Our target was a glutaredoxin domain-containing protein from Marchantia polymorpha: MICSKNSENAVVVYSKSWCPYCGRVKSLFRELGVEFLLIELDNLVEEQEVQEALRRLTRQSTVPNIFIGGKHIGGCDDTMDLHRRGQLMPLLTAAGAKISKS

Our starting binder was a nanobody, numbered here sequentially along its chain: QVQLVETGGGLVQPGGSLRLSCTASGFSLSNEIVTWYRQAPGKQRELVAVIMPNPGRTNYTDSVRGRFTISRDNTKNMVYLQMNSLKPEDTAVYYCNVILLNSWGQGTQVTVSS

Co-folded model of the target and the binder:
């Protein structure tokens, strides 16, 4: 599941619907107009299995857990740091991310 | 300590070619997203090309698409930018960058002039 999602989508956000840091990342991507796959772990029957798989794959046990172009980026702080440095949008473009118009 | 060094810049005629090299020390480029940027005098630094680590997808800014090729040689821990059909507007300092480490080289000057 997670390997295919990470490889098939330019941006994947593993999230929990109650998490404020996840909310920050979702808001940032929406503000930038970036399409992303959202996986709300707390809405999954297999939540624990997916969390363990993510921990094994990335060594990160927390949400948000973010992949861009199949590459593990990290969490909220990592994403915000890329944005502050002006490097988030170039990374998204490199990964082939689509900018949605609503 | 991570370091990136660009080489291969120089003076070239319009229509000419150059190959830039980016060499990493202190870490491996094989799993890193590597980009080339350029900055002309008085302008903001702009993206030129990017290479993903696996499966090695590339992308380019429109002004260089079809003329420039980014590539990776993991055995030498290097990333290259092959620049063909160079134009005066390609004149800039070219930088390689590892985005996730926020690591930049010192830059190499490319001048395209008749």
């Amino acid at each position: 599941m997670i390997c295919s999602k990470n490889s098939e989508n330019a941006v994947v956000v593993y999230s929990k619907s109650w998490c404020p840091y996840c909310g920050r990342v979702k808001s940032l991507f929406r503000e930038l107009g970036v399409e992303f796959l959202l996986i709300e772990l707390d809405n999954l029957v297999e939540e624990q299995e997916v969390q363990e798989a993510l921990r094994r794959l990335t060594r990160q046990s927390t949400v948000p857990n973010i992949f861009i172009g199949g590459k593990h980026i990290g969490g909220c702080d990592d994403t915000m740091d890329l944005h502050r440095r002006g490097q988030l949008m170039p990374l998204l473009t490199a990964a082939g991310a689509k900018i949605s118009k609503s | 300590q991570v370091q990136l060094v660009e080489t291969g810049g120089g003076l070239v005629q319009p229509g000419g070619s150059l190959r830039l090299s980016c060499t990493a020390s202190g870490f491996s480029l094989s799993n890193e997203i590597v980009t080339w940027y350029r900055q002309a005098p008085g302008k903001q630094r702009e993206l030129v090309a990017v290479i993903m680590p696996n499966p090695g997808r590339t992308n380019y800014t429109d002004s260089v698409r079809g003329r420039f090729t980014i590539s990776r040689d993991n055995t030498k821990n290097m990333v290259y930018l092959q620049m063909n059909s160079l134009k005066p507007e390609d004149t800039a300092v070219y930088y390689c960058n590892v985005i996730l480490l926020n690591s930049w080289g010192q830059g190499t000057q490319v001048t395209v002039s008749s």

The site had two parts. On the target, Ile68, Lys71, His72 and Ile73 lay in strands, with Gly69 in a loop, while Leu82, Arg85, Gln87, Pro90, Leu91, Thr93, Ala94 and Ala95 lay in helices. The nanobody met this surface with all three of its binding loops, CDR1, CDR2 and CDR3.

Every structure and binding outcome here came from computer prediction, and none was measured in the laboratory. Each variant was built on the best design so far, the current lead, and compared with it.

## R57L in CDR2

We begin with Arg57 of the binder, which only grazed the target's Ala95. The binder was altered by R57L, and its predicted grip tightened, making this variant the current lead. Leu57 found no steady partner, and the binder's Met52 lost its contact with Ala95, so the contacts did not explain the gain.

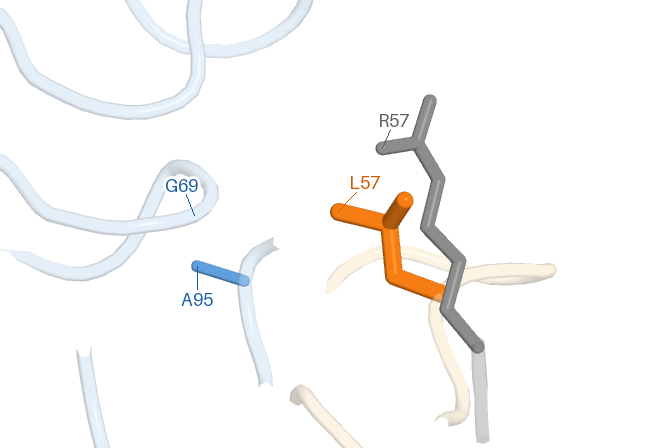
R57L near the target's Gly69 and Ala95, with the old side chain in gray, the new one in orange and target residues in blue. Here and below, any dashes link polar atoms that lie close in one sampled model; only those that persist from model to model count as bonds in the text.

## I33M in CDR1

The binder's Ile33 rested against Lys71 and Leu91 of the target. In the I33M variant, the modelled bond with the target was far weaker than in the current lead, and no reliable binding pose emerged. Methionine is also hydrophobic, but it is longer and more flexible, so isoleucine's compact, branched shape may have mattered.

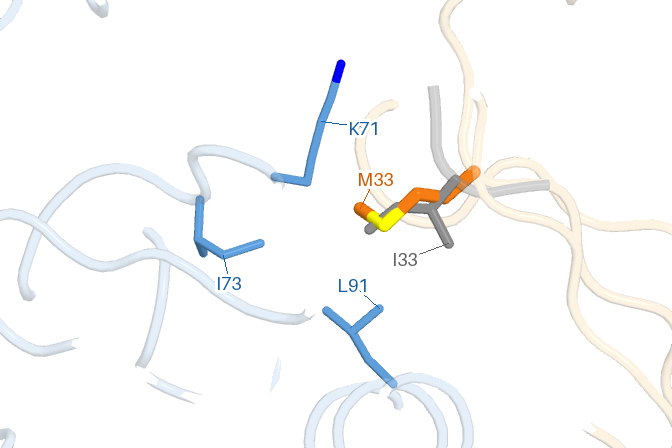
I33M with the target's Lys71, Ile73 and Leu91.

## N59I in CDR2

Asn59 of the binder hydrogen-bonded to the backbone of the target's Thr93 and lay against Ala94. The N59I variant probably bound far worse, going by the prediction, and could not be placed on the target with confidence. A branched, nonpolar side chain may have been a poor neighbour for that polar backbone.

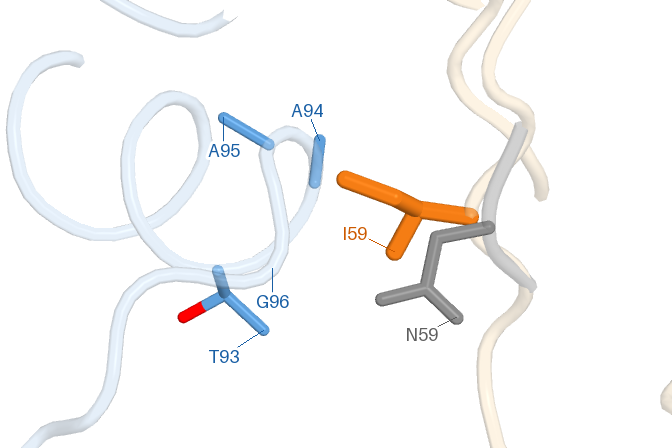
N59I laid onto the earlier design's pose, with the target's Thr93, Ala94, Ala95 and Gly96.

## I33Y/N102D in CDR1 and CDR3

Now take two binder residues together: Ile33, against the target's Lys71 and Leu91, and Asn102, against its Arg85. With I33Y/N102D, the predicted grip loosened greatly, and the pose became uncertain. The tyrosine ring may have crowded the interface, but this variant could not separate that effect from the new negative charge.

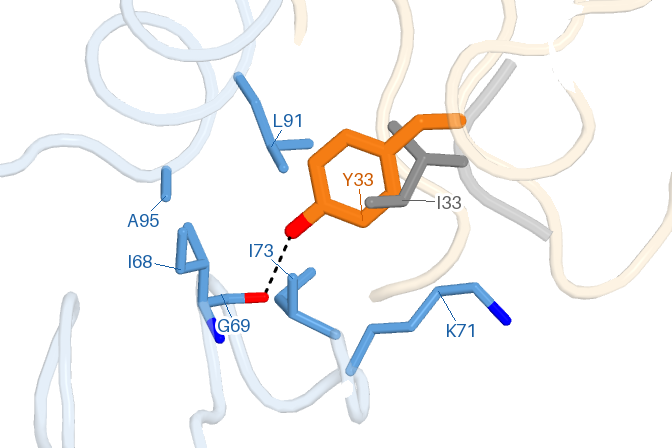
I33Y with the target's Ile68, Gly69, Lys71, Ile73, Leu91 and Ala95.

## I99E in CDR3

The binder's Ile99 leaned on the target's Gln87 and hydrogen-bonded to Arg85 through its own backbone. In the I99E variant, the computed bond was much weaker than in the current lead, with no dependable pose. A nearby arginine might seem to invite glutamate, but partly burying a charge close to the target's Leu82 and Leu91 was probably costly.

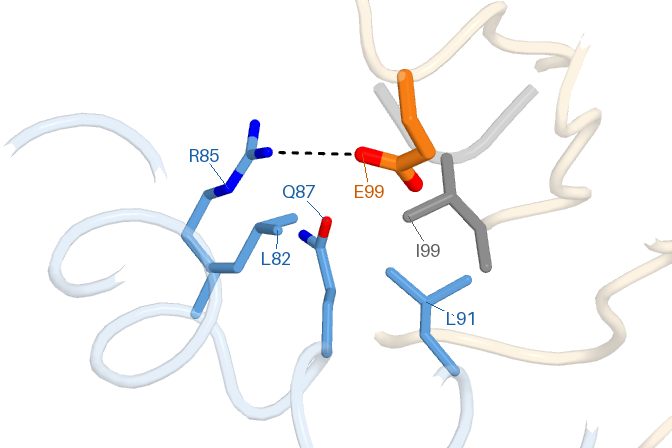
I99E with the target's Leu82, Arg85, Gln87 and Leu91.

## N59S in CDR2

Let us return to the binder's Asn59, with its hydrogen bond to the target's Thr93 backbone and its contact with Ala94. The N59S variant was predicted to bind better and became the current lead. Ser59 nestled against both residues without that hydrogen bond. A small polar group seemed to fit here, though the contacts gave no clear reason for the gain.

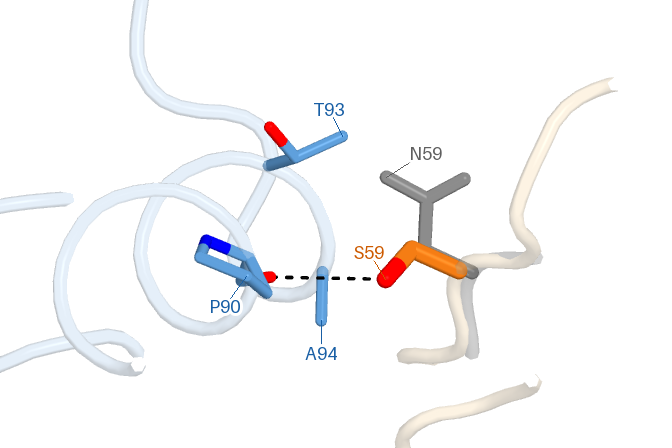
N59S with the target's Pro90, Thr93 and Ala94, the old binder laid onto the new pose.

## N31D/T58Y in CDR1 and CDR2

The backbone of the binder's Asn31 hydrogen-bonded to the target's Lys71, while Thr58 just brushed Ala94. The binder was altered by N31D/T58Y, and its modelled grip tightened, so both mutations were carried forward. Asp31 kept the bond to Lys71, Tyr58 formed a backbone-to-backbone hydrogen bond with Ala94, and the binder's Leu57 now reached Ala95. A negative charge near the lysine could have helped, as could a better-seated CDR2, but neither mutation could be credited alone.

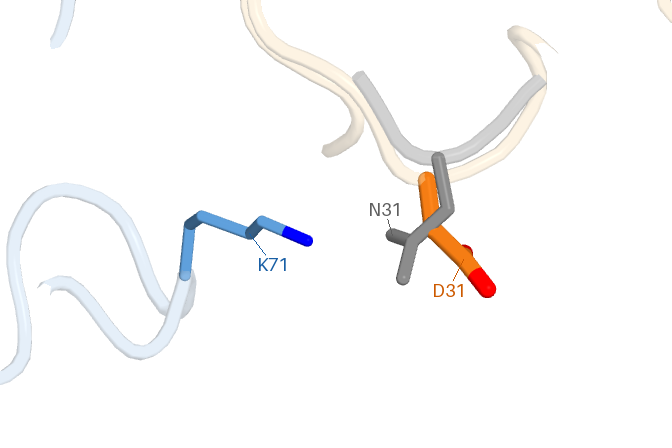
N31D with the target's Lys71.

## V50F in CDR2

Val50 of the binder sat against the target's Ala94. In the V50F variant, the predicted bond was far weaker than in the current lead, and no convincing complex formed. Alanine lets a partner come very close to a helix, and there was probably no room for a phenyl ring in that gap.

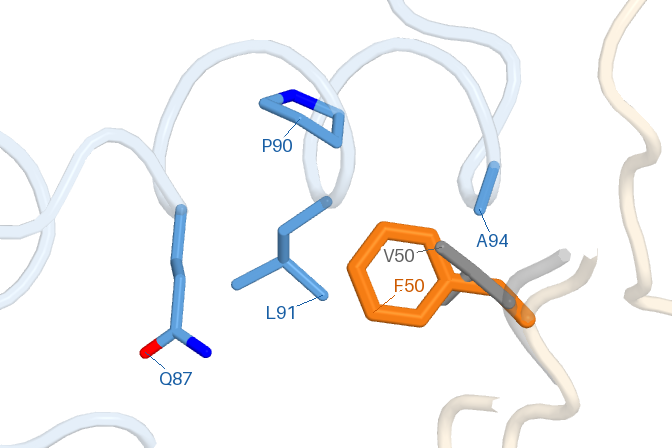
V50F with the target's Gln87, Pro90, Leu91 and Ala94.

## L100G in CDR3

The binder's Leu100 bridged strand and helix, touching the target's Lys71, Ile73 and Leu82. The L100G variant was expected to bind far worse, and its position on the target was unresolved. Glycine has no side chain, so it presumably left that hydrophobic patch uncovered, and it may also have made the loop floppier.

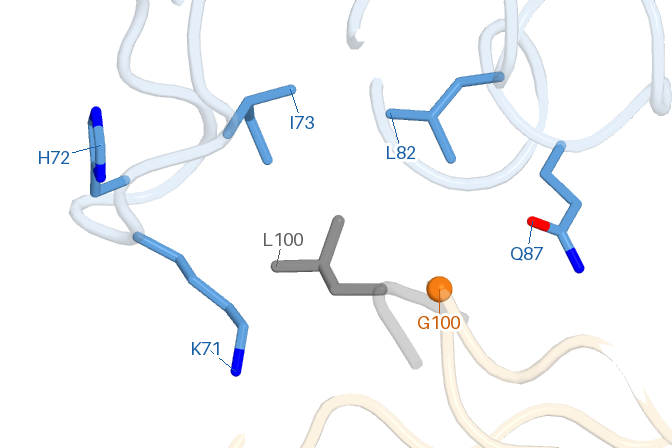
L100G with the target's Lys71, His72, Ile73, Leu82 and Gln87.

## S59N in CDR2

The binder's Ser59 lay against Thr93 and Ala94 of the target. S59N restored the original residue and left the predicted grip about as it was, so the current lead kept serine. Asn59 touched the same pair, and the binder's Asn102 gained a hydrogen bond to Arg85. Serine's earlier advantage thus seemed to depend on its surroundings, with either polar residue now acceptable.

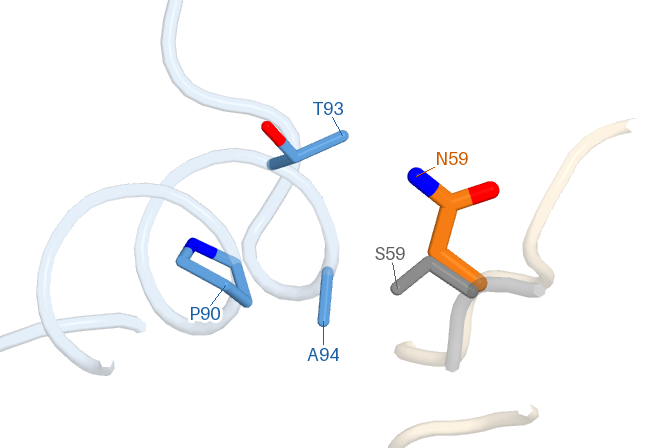
S59N with the target's Pro90, Thr93 and Ala94.

## L57V in CDR2

By now the binder's Leu57 was packed against the target's Gly69 and Ala95. In the L57V variant, the modelled bond was far weaker than in the current lead. Val57 only skimmed Ala94 and Ala95, and the binder's Tyr58 lost its backbone bond to Ala94, although Asn102 gained a hydrogen bond to Arg85. Valine was probably too short to span the gap and keep CDR2 seated.

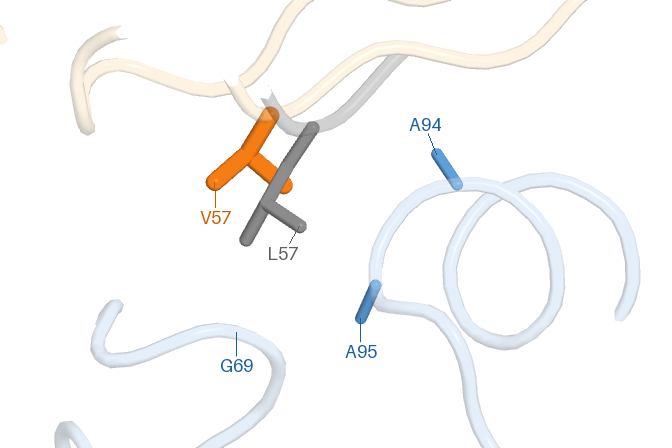
L57V with the target's Gly69, Ala94 and Ala95.

## N102D in CDR3

Asn102 of the binder rested on the target's Arg85. The N102D variant, this time a single mutation, was predicted to bind worse and was set aside. Yet Asp102 kept the contact and added a salt bridge to Arg85. Perhaps the pairing did not repay the cost of stripping water from two charged groups. A new interaction need not be a net gain.

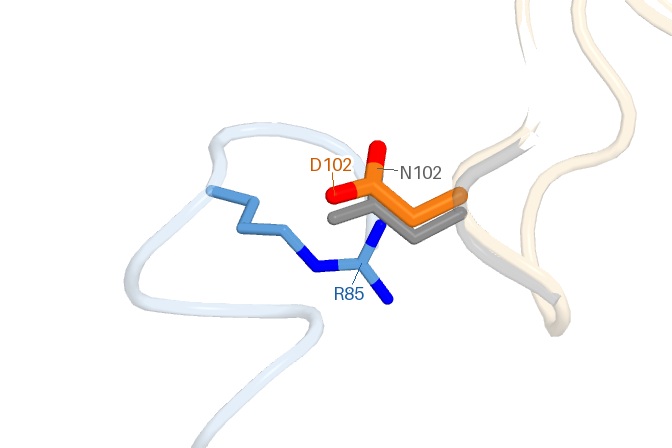
N102D with the target's Arg85.

## L100A in CDR3

Consider again the binder's Leu100, lying across the target's Lys71, Ile73 and Leu82. The binder was altered by L100A, and its computed grip loosened sharply, leaving no trustworthy pose. Alanine is less flexible than glycine but also fared badly, which pointed to the loss of leucine's hydrophobic bulk as the shared cause.

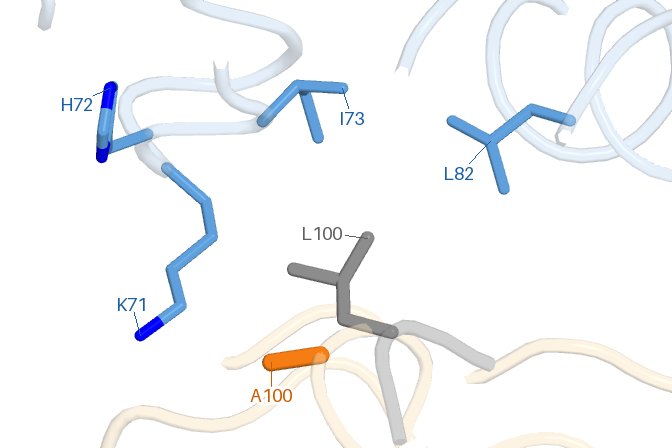
L100A with the target's Lys71, His72, Ile73 and Leu82.

## Y58I in CDR2

The binder's Tyr58 held the target's Ala94 through a hydrogen bond between their backbones. In the Y58I variant, the predicted bond with the target was about as strong as in the current lead, which stayed unchanged. Ile58 made only glancing contact with Ala94, while the binder's Met52 picked up Ala95 and Asn102 hydrogen-bonded to Arg85. Those gains may have offset the loss, and an aromatic ring appeared dispensable.

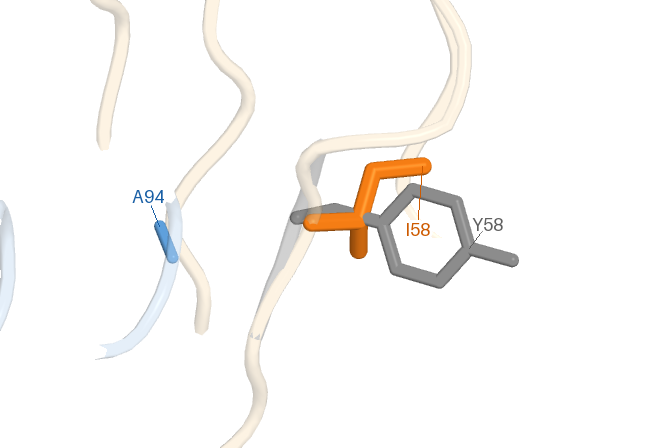
Y58I with the target's Ala94.

## N54H in CDR2

Asn54 of the binder hydrogen-bonded to the backbone of the target's Gly69. The N54H variant probably bound about equally, by the prediction, and was not adopted. His54 scarcely reached Gly69, and the binder's Asn102 again bonded to Arg85. The lost hydrogen bond was either worth little or compensated elsewhere.

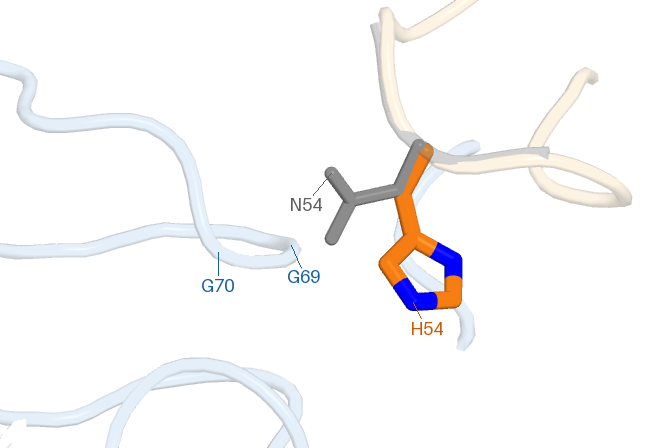
N54H with the target's Gly69 and Gly70.

## Y58S in CDR2

We come back to the binder's Tyr58 and its backbone bond with the target's Ala94. With Y58S, the predicted grip loosened greatly. Ser58 made no lasting contact, and the binder's Leu57 slipped off Gly69, though Asn102 bonded to Arg85 once more. Since isoleucine had been tolerated, a sizeable, largely hydrophobic side chain here may have helped hold the loop in shape.

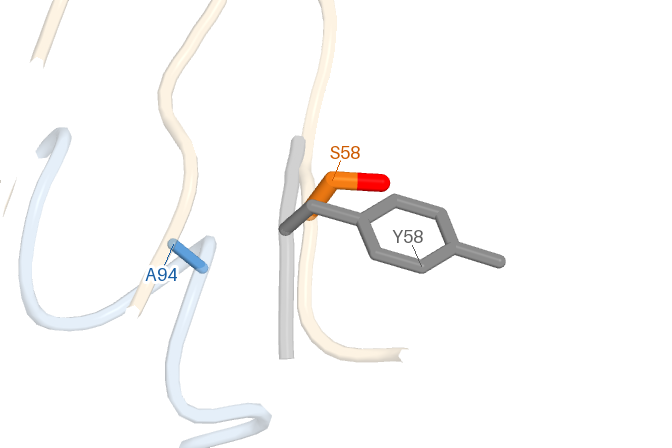
Y58S with the target's Ala94.

## I99V in CDR3

The binder's Ile99 still touched the target's Gln87 and made its backbone bond to Arg85. In the I99V variant, the modelled bond was stronger than in the current lead, and the variant took its place. Val99 kept both interactions and added Leu91. Elsewhere in the binder, Met52 traded the target's Gly69 and Leu91 for Ile68, and Pro53 met Lys71. Removing one carbon while staying branched and nonpolar may have let the surfaces settle together more closely.

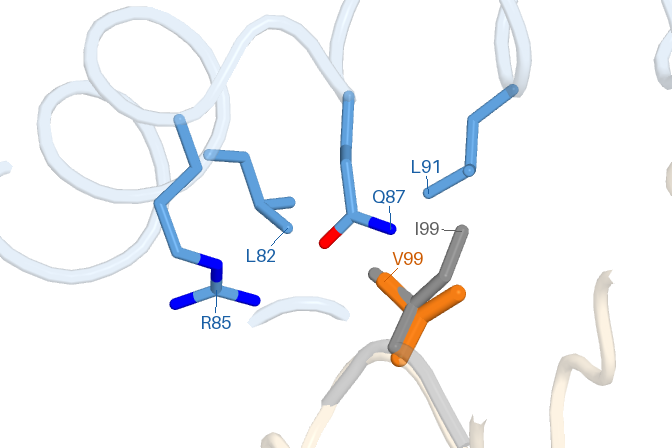
I99V with the target's Leu82, Arg85, Gln87 and Leu91.

## L57R in CDR2

The binder's Leu57 lay against the target's Gly69 and Ala95. The L57R variant, restoring the original arginine, was predicted to bind worse, so leucine stayed. Arg57 touched only Ala95. The binder's Tyr58 lost its backbone bond to Ala94, Pro53 left Lys71, and Met52 moved from Ile68 back to Leu91. Arginine had the length that valine lacked, but its charged tip probably suited this nonpolar spot less well than leucine did.

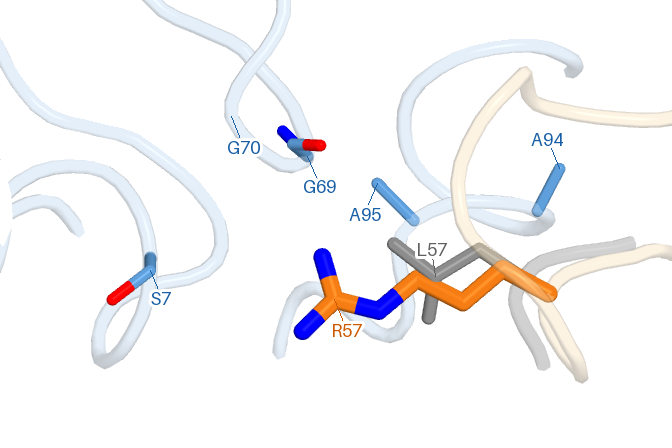
L57R with the target's Ser7, Gly69, Gly70, Ala94 and Ala95.

The best design overall carried N31D/R57L/T58Y/N59S/I99V. It was predicted to bind far better than the starting nanobody, with a confidently modelled interface: QVQLVETGGGLVQPGGSLRLSCTASGFSLSDEIVTWYRQAPGKQRELVAVIMPNPGLYSYTDSVRGRFTISRDNTKNMVYLQMNSLKPEDTAVYYCNVVLLNSWGQGTQVTVSS

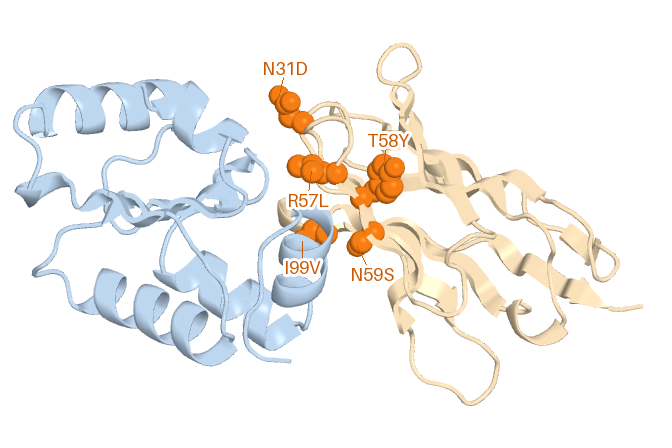
The final complex, with the target in pale blue, the binder in pale orange and the side chains that differ from the start as orange spheres.

So what did this target want from a binder? The predictions favored closely fitted hydrophobic side chains. On the binder, that meant Leu100 across the target's Lys71, Ile73 and Leu82, Ile33 against Lys71 and Leu91, Val99 against Gln87 and Leu91, and a compact Val50 against Pro90 and Ala94. In CDR2, they favored leucine at 57 to reach the target's Gly69 and Ala95, tyrosine or isoleucine at 58, and serine or asparagine at 59 beside Thr93 and Ala94.

Hydrogen bonds completed the modelled interface. The backbones of the binder's Asp31, Tyr58 and Val99 bonded to the target's Lys71, Ala94 and Arg85, respectively. The binder's Asn97 and framework Tyr37 both bonded to Gln87, and framework Leu47 touched Pro90, although those three binder positions were never varied.

The predictions argued against shrinking binder positions 57, 58 or 100, against a ring at 50, against isoleucine at 59, and against longer or bulkier residues at 33. They also disfavored arginine at 57 and acids at 99 or 102, even where a salt bridge to the target's Arg85 formed.